Antibody variants against a DUF3892 domain-containing protein

The target is a DUF3892 domain-containing protein from Clostridiaceae.

Target sequence: MHRITGVKHDEKGEIVAYRLDNGQVVSKEEGIRLASEGQIEGVRVGTSKKGEKYLRSLPDGKDENNLDNLPEIQ

Starting antibody Fv, numbered sequentially along each chain: VH: EVQLVQSGAEVKKPGSSVKVSCKASGGNFEKHDFSWVRQAPGQGLEWMGGIIVIEGTANYAQKFQGRVTITADESTSTAYMELSSLRSEDTAVYYCARQGKNSIGIDSWGQGTLVTVSS VL: NFMLTQPHSVSESPGKTVTISCTRSSGSIGSNSVYWYQQRPGSAPTTVIYRDNKRPSGVPDRFSGSIDSSSNSASLTISGLKTEDEADYYCQSGDSYKDIAVFGGGTKLTVL

Co-folded model of the target and the binder:
Amino acid sequence: MHRITGVKHDEKGEIVAYRLDNGQVVSKEEGIRLASEGQIEGVRVGTSKKGEKYLRSLPDGKDENNLDNLPEIQ
Amino acid sequence: EVQLVQSGAEVKKPGSSVKVSCKASGGNFEKHDFSWVRQAPGQGLEWMGGIIVIEGTANYAQKFQGRVTITADESTSTAYMELSSLRSEDTAVYYCARQGKNSIGIDSWGQGTLVTVSS
Amino acid sequence: NFMLTQPHSVSESPGKTVTISCTRSSGSIGSNSVYWYQQRPGSAPTTVIYRDNKRPSGVPDRFSGSIDSSSNSASLTISGLKTEDEADYYCQSGDSYKDIAVFGGGTKLTVL
């Protein structure tokens, strides 16, 4: 079981990678796969109207679960 | 700063439907969820349901299940709530509300839309 | 699901402190954040506390929120009461796994 501790955005502002609590950096796609297998706390996989998968923070109001509050990966 | 502007007051007959619009300005429409909350005269706030805009998925309070439809149009940054089979007890002010990020709580309220149901 | 119970009314004199309670009937109050809304007569609600104890920009610091796990409740505290604080106050929480919101019944604050 992991927790996301950082995010990386591309020049367009799209998320491309996540850092996990073990220090590992995974691609967006690998992060989605891990979450779909129940291996990441505080998030779920969402599916946009266009069918694109993404990670969504559970709307529990807790800062540690909010992907928008996480530091940018160097 | 987001501003939520709702459609104008409506007078409806029992058995009809009403559709209220809520236009958001200030950007980031698809990054927020929206709720609809109503308030009958002299009564408290009552959550009707909400929508996850990026997914198009709506969730409804059990009381309104089957009578309410909540939708969103990203191209116009507008949320909608439609309530069918209107009765006199549906007379209320209907608020749209933007939820904060990662939150079921509300960070911005529309001005409210009075819907009066009378014969 | 659960209910949030608030006192129907509270009153206090200008300059004093009032506390409005919000008690959750089942499940832990700490399972989701609590929000507080102020509604003056004839107006839309406005948010005065988010995420238990945080104030939006423009809300005076005399408004504060807290959580008490032992009584399974949240509280809104208003110190230095002013006549403009006379309003209805609603707490709100919910269930993040079901994507639902729950409002308290509301409390009428009278400043005498």
């Amino acid at each position: 079981m992991h927790r996301i501790t950082g995010v990386k955005h591309d020049e367009k502002g799209e998320i491309v990678a996540y850092r996990l609590d073990n220090g590992q950096v995974v691609s967006k796609e690998e992060g989605i796969r891990l979450a779909s297998e129940g291996q990441i706390e505080g998030v779920r996989v969402g599916t946009s109207k266009k069918g694109e998968k993404y990670l969504r923070s559970l709307p529990d109001g807790k800062d540690e679960n909010n992907l928008d509050n996480l530091p940018e990966i160097q | 700063e987001v501003q939520l502007v709702q459609s104008g007051a409506e007078v409806k007959k029992p058995g009809s439907s009403v559709k209220v619009s809520c236009k958001a300005s200030g950007g980031n429409f698809e990054k927020h969820d929206f709720s609809w909350v109503r308030q009958a005269p002299g009564q408290g706030l009552e959550w009707m349901g909400g929508i996850i805009v990026i997914e198009g998925t709506a969730n409804y309070a059990q009381k309104f299940q089957g009578r309410v439809t909540i939708t969103a149009d990203e191209s116009t940054s507008t949320a909608y709530m439609e309530l069918s089979s209107l009765r006199s007890e549906d007379t209320a002010v209907y608020y749209c509300a933007r939820q904060g990020k990662n939150s079921i709580g509300i960070d911005s309220w529309g001005q409210g839309t009075l819907v009066t149901v009378s014969s | 699901n659960f209910m949030l119970t608030q006192p129907h009314s509270v009153s206090e004199s200008p300059g004093k402190t009032v506390t409005i309670s919000c008690t959750r009937s089942s499940g832990s109050i700490g399972s989701n954040s609590v929000y507080w809304y102020q509604q003056r007569p004839g107006s839309a609600p406005t948010t005065v506390i988010y995420r238990d104890n945080k104030r939006p920009s423009g809300v005076p610091d005399r408004f504060s929120g807290s959580i008490d796990s032992s009584s399974n409740s949240a509280s809104l505290t208003i110190s230095g009461l002013k006549t403009e604080d006379e309003a209805d106050y609603y707490c709100q929480s919910g269930d993040s796994y079901k994507d639902i919101a729950v409002f308290g019944g509301g409390t009428k604050l009278t400043v005498l």

Every effect reported here rests on how a structure prediction model rates the interface, so structures and outcomes alike are computed rather than measured.

1. What does arginine in place of heavy-chain Glu55, in CDR-H2, do? Prediction: A loss against the starting design. Glu55 forms a salt bridge with target Arg44 and both hydrogen-bonds to and rests against target Tyr54. With arginine, the antibody cannot be placed reliably, plausibly because a positive charge now faces Arg44.

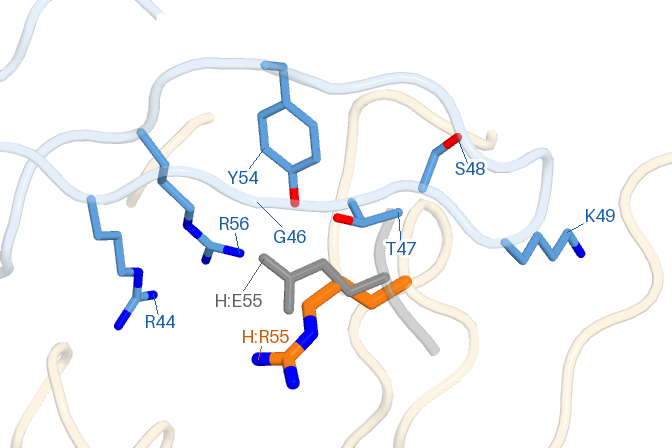
Arginine in place of heavy-chain Glu55 near target Arg44 and Tyr54, with the old side chain gray, the new one orange and target residues blue. These views use one predicted model apiece and draw its polar contacts as dashes; a bond that most other predictions lack is treated as absent in the text.

2. How does tyrosine in place of heavy-chain Asp33, in CDR-H1, fare? Prediction: It brings a loss. Asp33 makes a salt bridge with target Arg56, while the tyrosine design has no dependable binding geometry. A bulky, neutral ring probably cannot replace that charge pair.

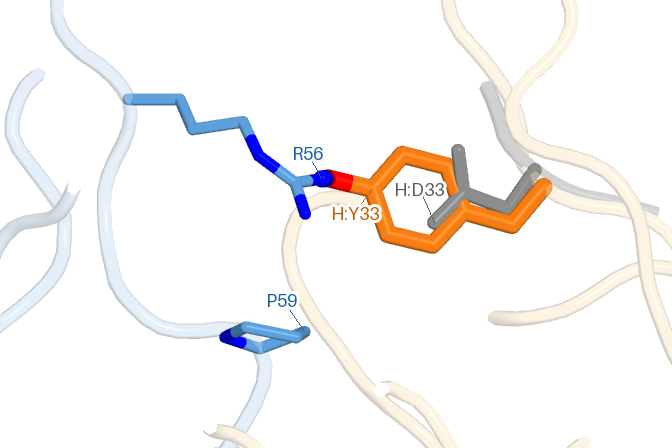
Tyrosine in place of heavy-chain Asp33, with target Arg56 and Pro59.

3. What about glutamine in place of heavy-chain Ile52 (CDR-H2), with tyrosine in place of light-chain Asn32 (CDR-L1)? Prediction: The pair gives a loss. Ile52 lies against target Arg56, and Asn32 grazes target Pro59, Asp60 and Lys62. The new complex is too uncertain to describe, and neither mutation can be singled out.

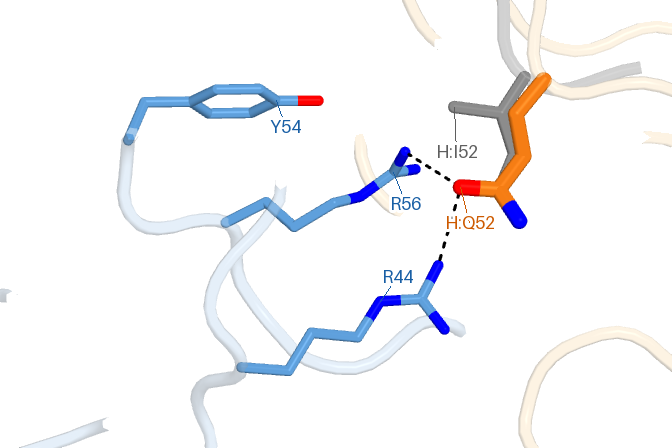
Glutamine in place of heavy-chain Ile52, with target Arg44, Tyr54 and Arg56.

4. What follows from leucine in place of heavy-chain Ile104, in CDR-H3? Prediction: A gain, making this design the current lead. Both residues pack against target Pro59, but leucine adds a hydrogen bond between the two backbones, and heavy-chain Glu55 now touches target Thr47. Moving the side-chain branch away from the backbone may let the loop settle more comfortably.

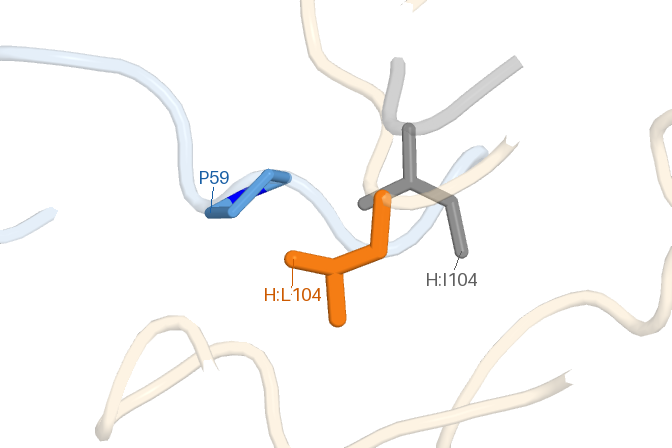
Leucine in place of heavy-chain Ile104, with target Pro59.

5. How do threonine in place of heavy-chain Ser103 and leucine in place of heavy-chain Gly105, both in CDR-H3, perform? Prediction: A loss against the current lead. Position 103 only brushes target Pro59 either way, and position 105 has no lasting target contact. Heavy-chain Ile54 picks up packing with target Tyr54, but heavy-chain Glu55 and Asn102 lose theirs with target Thr47 and Asn66, respectively. The added bulk may shift the loops.

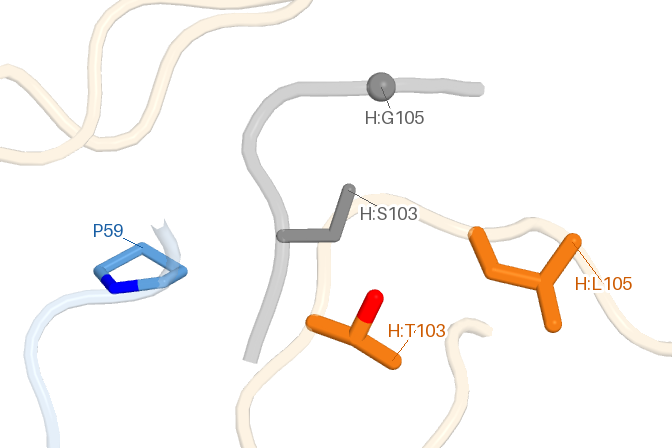
Threonine and leucine in place of heavy-chain Ser103 and Gly105, with target Pro59.

6. What if threonine in place of heavy-chain Ser103 comes with proline in place of heavy-chain Leu104? Prediction: Essentially no change, so Leu104 stays. Thr103 remains at the fringe, and proline, lacking a backbone NH, gives up the hydrogen bond and most of the packing with target Pro59. Some hydrogen bonds go elsewhere too. New contacts may compensate: heavy-chain Asn102 bonds to the backbone of target Asp60, and heavy-chain Ile54 meets target Tyr54.

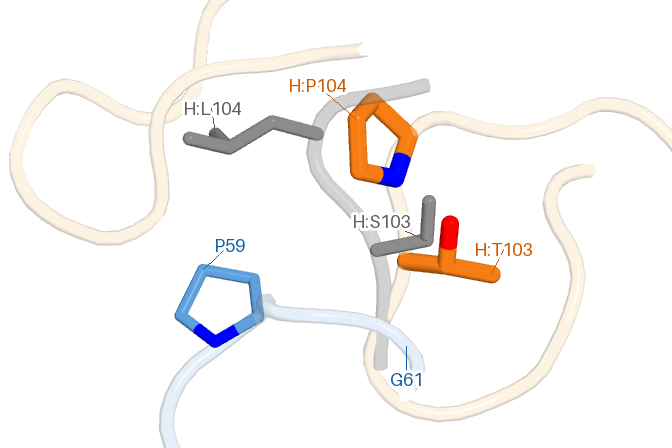
Threonine and proline in place of heavy-chain Ser103 and Leu104, with target Pro59 and Gly61.

7. What comes of tyrosine in place of heavy-chain Glu55, plus aspartate in place of light-chain Ser33 (CDR-L1)? Prediction: A large loss, with no trustworthy arrangement of the complex. Tyrosine removes the charge that pairs with target Arg44. Ser33 hydrogen-bonds to the backbone of target Asp60 and Gly61, an acidic neighborhood that may repel aspartate. Either mutation, or both, could be responsible.

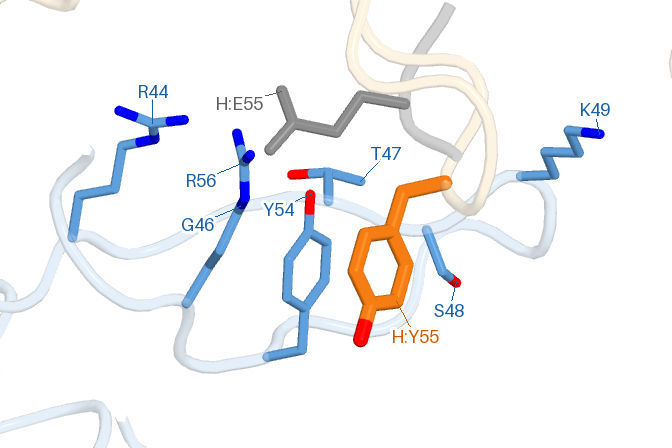
Tyrosine in place of heavy-chain Glu55, with target Arg44, Thr47 and Tyr54.

8. What is the effect of histidine in place of light-chain Tyr35, in CDR-L1? Prediction: The result is a loss. Tyrosine just reaches target Gly61, whereas histidine holds no contact. Heavy-chain Leu104 also stops packing against target Pro59, and light-chain Asn32 against target Asp60, suggesting that the larger ring supports the surrounding loops.

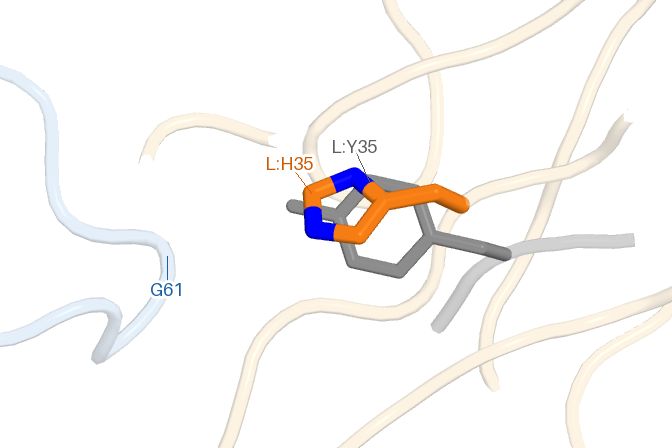
Histidine in place of light-chain Tyr35, with target Gly61.

9. How does the design respond to leucine in place of heavy-chain Ile54 (CDR-H2) and glycine in place of heavy-chain Asn102 (CDR-H3)? Prediction: With a gain, and both mutations join the current lead. Leu54 keeps the backbone hydrogen bond to target Lys49 and adds packing against target Ser48 and Tyr54. Gly102 gives up asparagine's contacts with target Ser57 and Asn66, but bonds to the backbone of target Asp60 as well as Gly61. Leucine's shape and glycine's flexibility may both help, though their shares cannot be separated.

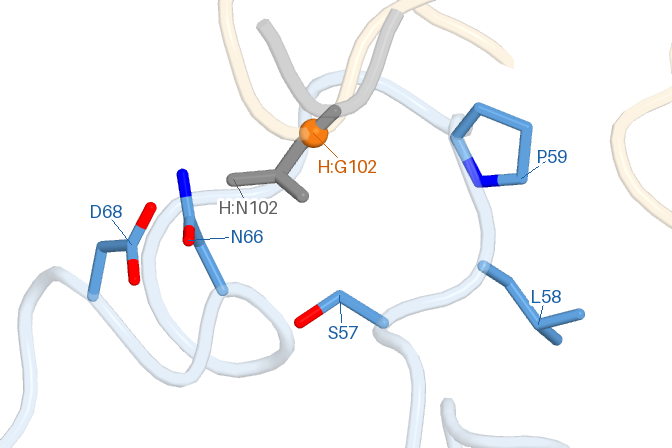
Glycine in place of heavy-chain Asn102, with target Ser57, Pro59 and Asn66.

10. What does tryptophan in place of light-chain Tyr97, in CDR-L3, do? Prediction: No appreciable change, and tyrosine stays. Either ring rests on target Leu58, so the larger one seems to add nothing useful.

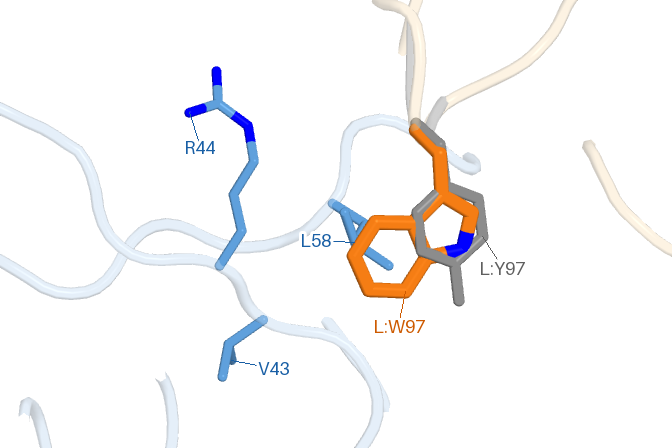
Tryptophan in place of light-chain Tyr97, with target Val43, Arg44 and Leu58.

11. How does glutamate in place of light-chain Asn32 fare? Prediction: It produces a loss. Asn32 packs against target Asp60, while glutamate only skims target Pro59. Packing with target Gly61 also passes from light-chain Ser33 to light-chain Arg51. Repulsion between the glutamate and Asp60 is a likely cause.

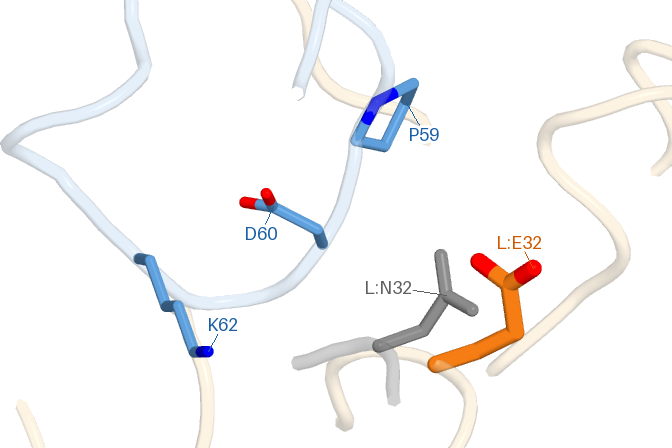
Glutamate in place of light-chain Asn32, with target Pro59, Asp60 and Lys62.

12. What happens with lysine in place of heavy-chain Glu55? Prediction: A large loss follows. Glutamate pairs with target Arg44, hydrogen-bonds to target Tyr54 and fits against target Gly46 and Thr47; with lysine, the antibody's placement is uncertain. As with arginine, reversing the charge beside Arg44 is the probable reason.

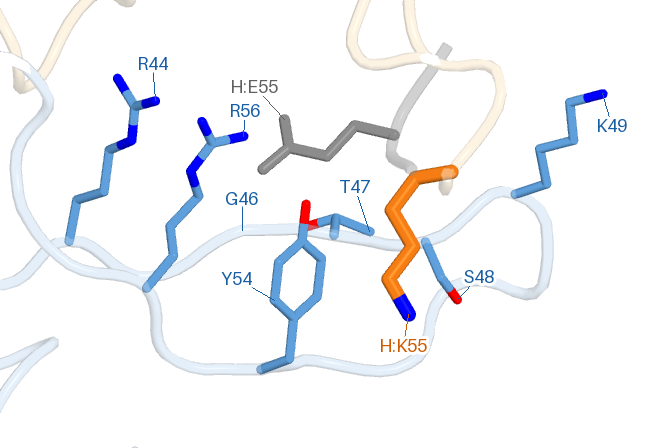
Lysine in place of heavy-chain Glu55, with target Arg44, Tyr54 and Arg56.

13. What about leucine in place of heavy-chain Ile52, with valine in place of light-chain Arg51 (CDR-L2)? Prediction: Together they cause a large loss. Leucine still lies against target Arg56, but valine cannot form arginine's salt bridge with target Asp63 and scarcely reaches target Gly61. Heavy-chain Leu54 also loses its packing with target Ser48. The missing salt bridge is a plausible cause, although leucine may contribute.

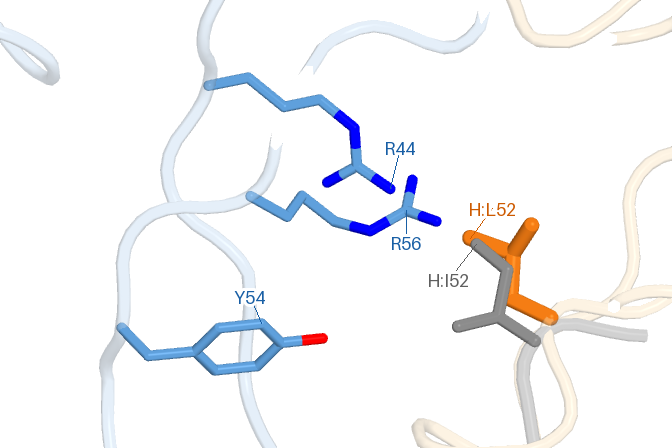
Leucine in place of heavy-chain Ile52, with target Arg44, Tyr54 and Arg56.

14. What follows from methionine in place of heavy-chain Ser103? Prediction: A loss. Neither residue makes more than glancing contact near target Pro59. Other antibody residues gain contacts with target Asp60, but heavy-chain Gly102 loses its hydrogen bond to target Gly61, and light-chain Gly30 its bond to target Lys62. The longer side chain may disturb how this target loop is seated.

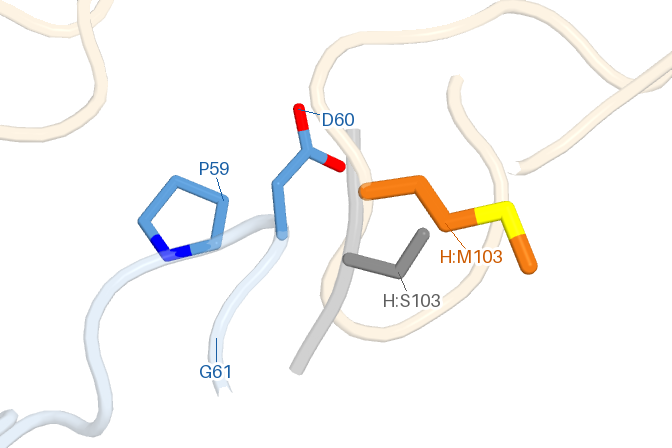
Methionine in place of heavy-chain Ser103, with target Pro59, Asp60 and Gly61.

15. How does methionine in place of heavy-chain Ile52 perform? Prediction: The loss is large. Isoleucine packs against target Arg56, while the methionine design yields no reliable complex. Both are hydrophobic, so isoleucine's compact, branched shape probably matters.

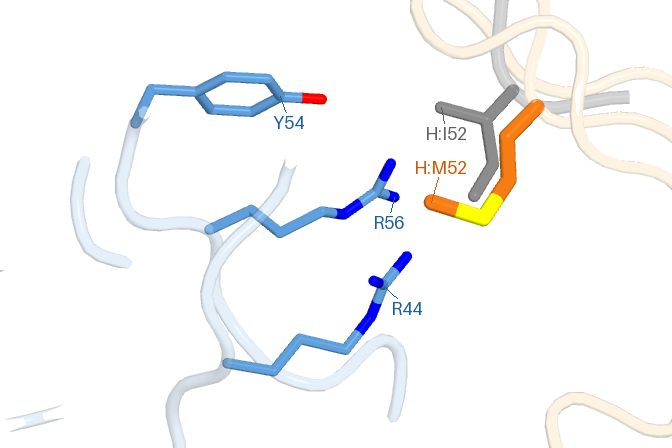
Methionine in place of heavy-chain Ile52, with target Arg44, Tyr54 and Arg56.

16. What does glutamine in place of heavy-chain Ile52 do alone? Prediction: It gives a large loss. A hydrogen bond to target Arg56 replaces the packing. Heavy-chain Glu55 switches its salt bridge from target Arg44 to Arg56, and heavy-chain Leu54 comes away from target Ser48. Even with heavy-chain Glu74 now pairing with target Lys49, the new polar contacts apparently cannot replace the fit that isoleucine provides.

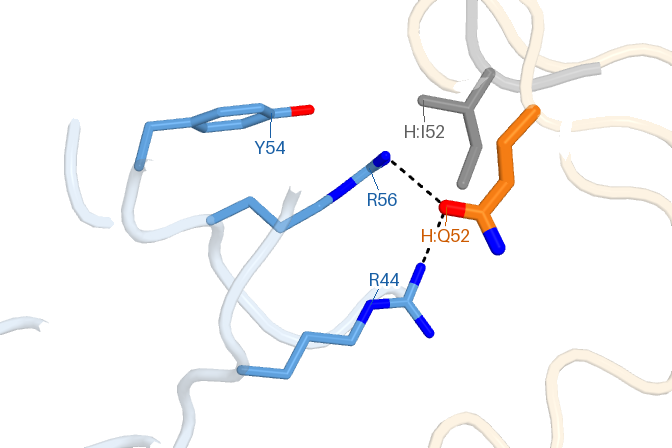
Glutamine in place of heavy-chain Ile52, with target Arg44, Tyr54 and Arg56.

17. What comes of glutamate in place of light-chain Asp99, in CDR-L3? Prediction: A gain, and the mutation enters the current lead. Aspartate pairs only with target Arg44, whereas glutamate forms salt bridges with both target Arg44 and Arg56 and rests against target Pro59. Light-chain Arg51 adds packing with target Gly61. One extra methylene seems to bring the same charge within reach of both arginines.

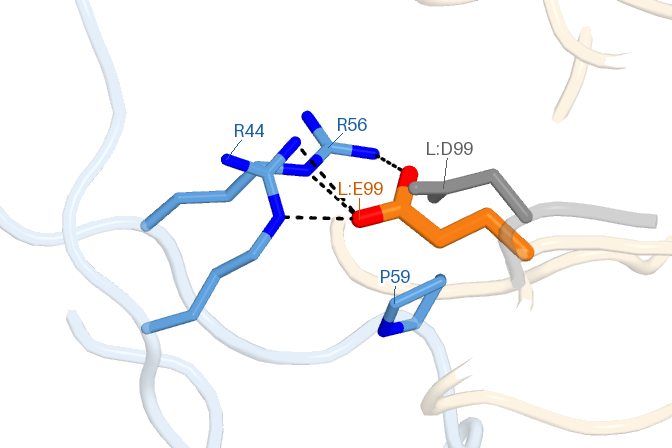
Glutamate in place of light-chain Asp99, with target Arg44, Arg56 and Pro59.

The best design overall carries heavy-chain Leu54, Gly102 and Leu104 with light-chain Glu99. It shows a large predicted gain over the start, and its interface is modelled with confidence.

Its sequence: VH: EVQLVQSGAEVKKPGSSVKVSCKASGGNFEKHDFSWVRQAPGQGLEWMGGIIVLEGTANYAQKFQGRVTITADESTSTAYMELSSLRSEDTAVYYCARQGKGSLGIDSWGQGTLVTVSS VL: NFMLTQPHSVSESPGKTVTISCTRSSGSIGSNSVYWYQQRPGSAPTTVIYRDNKRPSGVPDRFSGSIDSSSNSASLTISGLKTEDEADYYCQSGDSYKEIAVFGGGTKLTVL

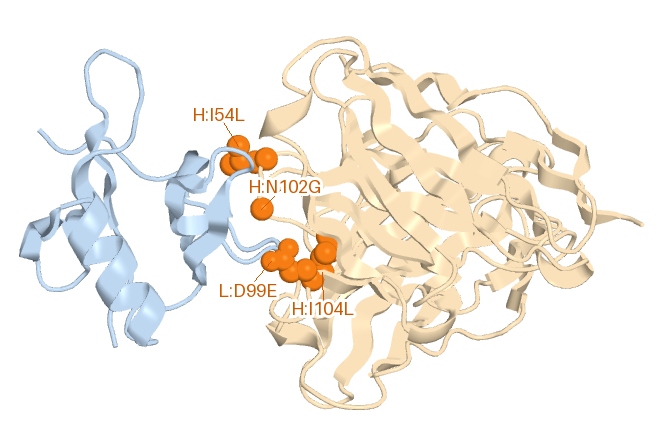
The final complex, with the target pale blue, the antibody pale orange and side chains that differ from the start as orange spheres.

The predictions favor acidic side chains around target Arg44 and Arg56: heavy-chain Glu55 for the first, heavy-chain Asp33 for the second and light-chain Glu99 for both. Among these charges they favor particular hydrophobic shapes, with heavy-chain Ile52 against target Arg56, heavy-chain Leu54 against target Ser48 and Tyr54, and heavy-chain Leu104 against target Pro59. Tyrosine or tryptophan at light-chain position 97 suits target Leu58.

Along the target loop from Asp60 to Asp63, the favored design uses small residues to hydrogen-bond with the backbone, notably heavy-chain Gly102 and light-chain Ser33, while light-chain Arg51 pairs with Asp63.

The predictions argue against a positive charge at heavy-chain position 55, tyrosine at heavy-chain position 33, methionine or glutamine at heavy-chain position 52, and glutamate at light-chain position 32. They also favor light-chain Tyr35 over histidine and heavy-chain Ser103 over methionine, even though both positions make little direct contact with the target.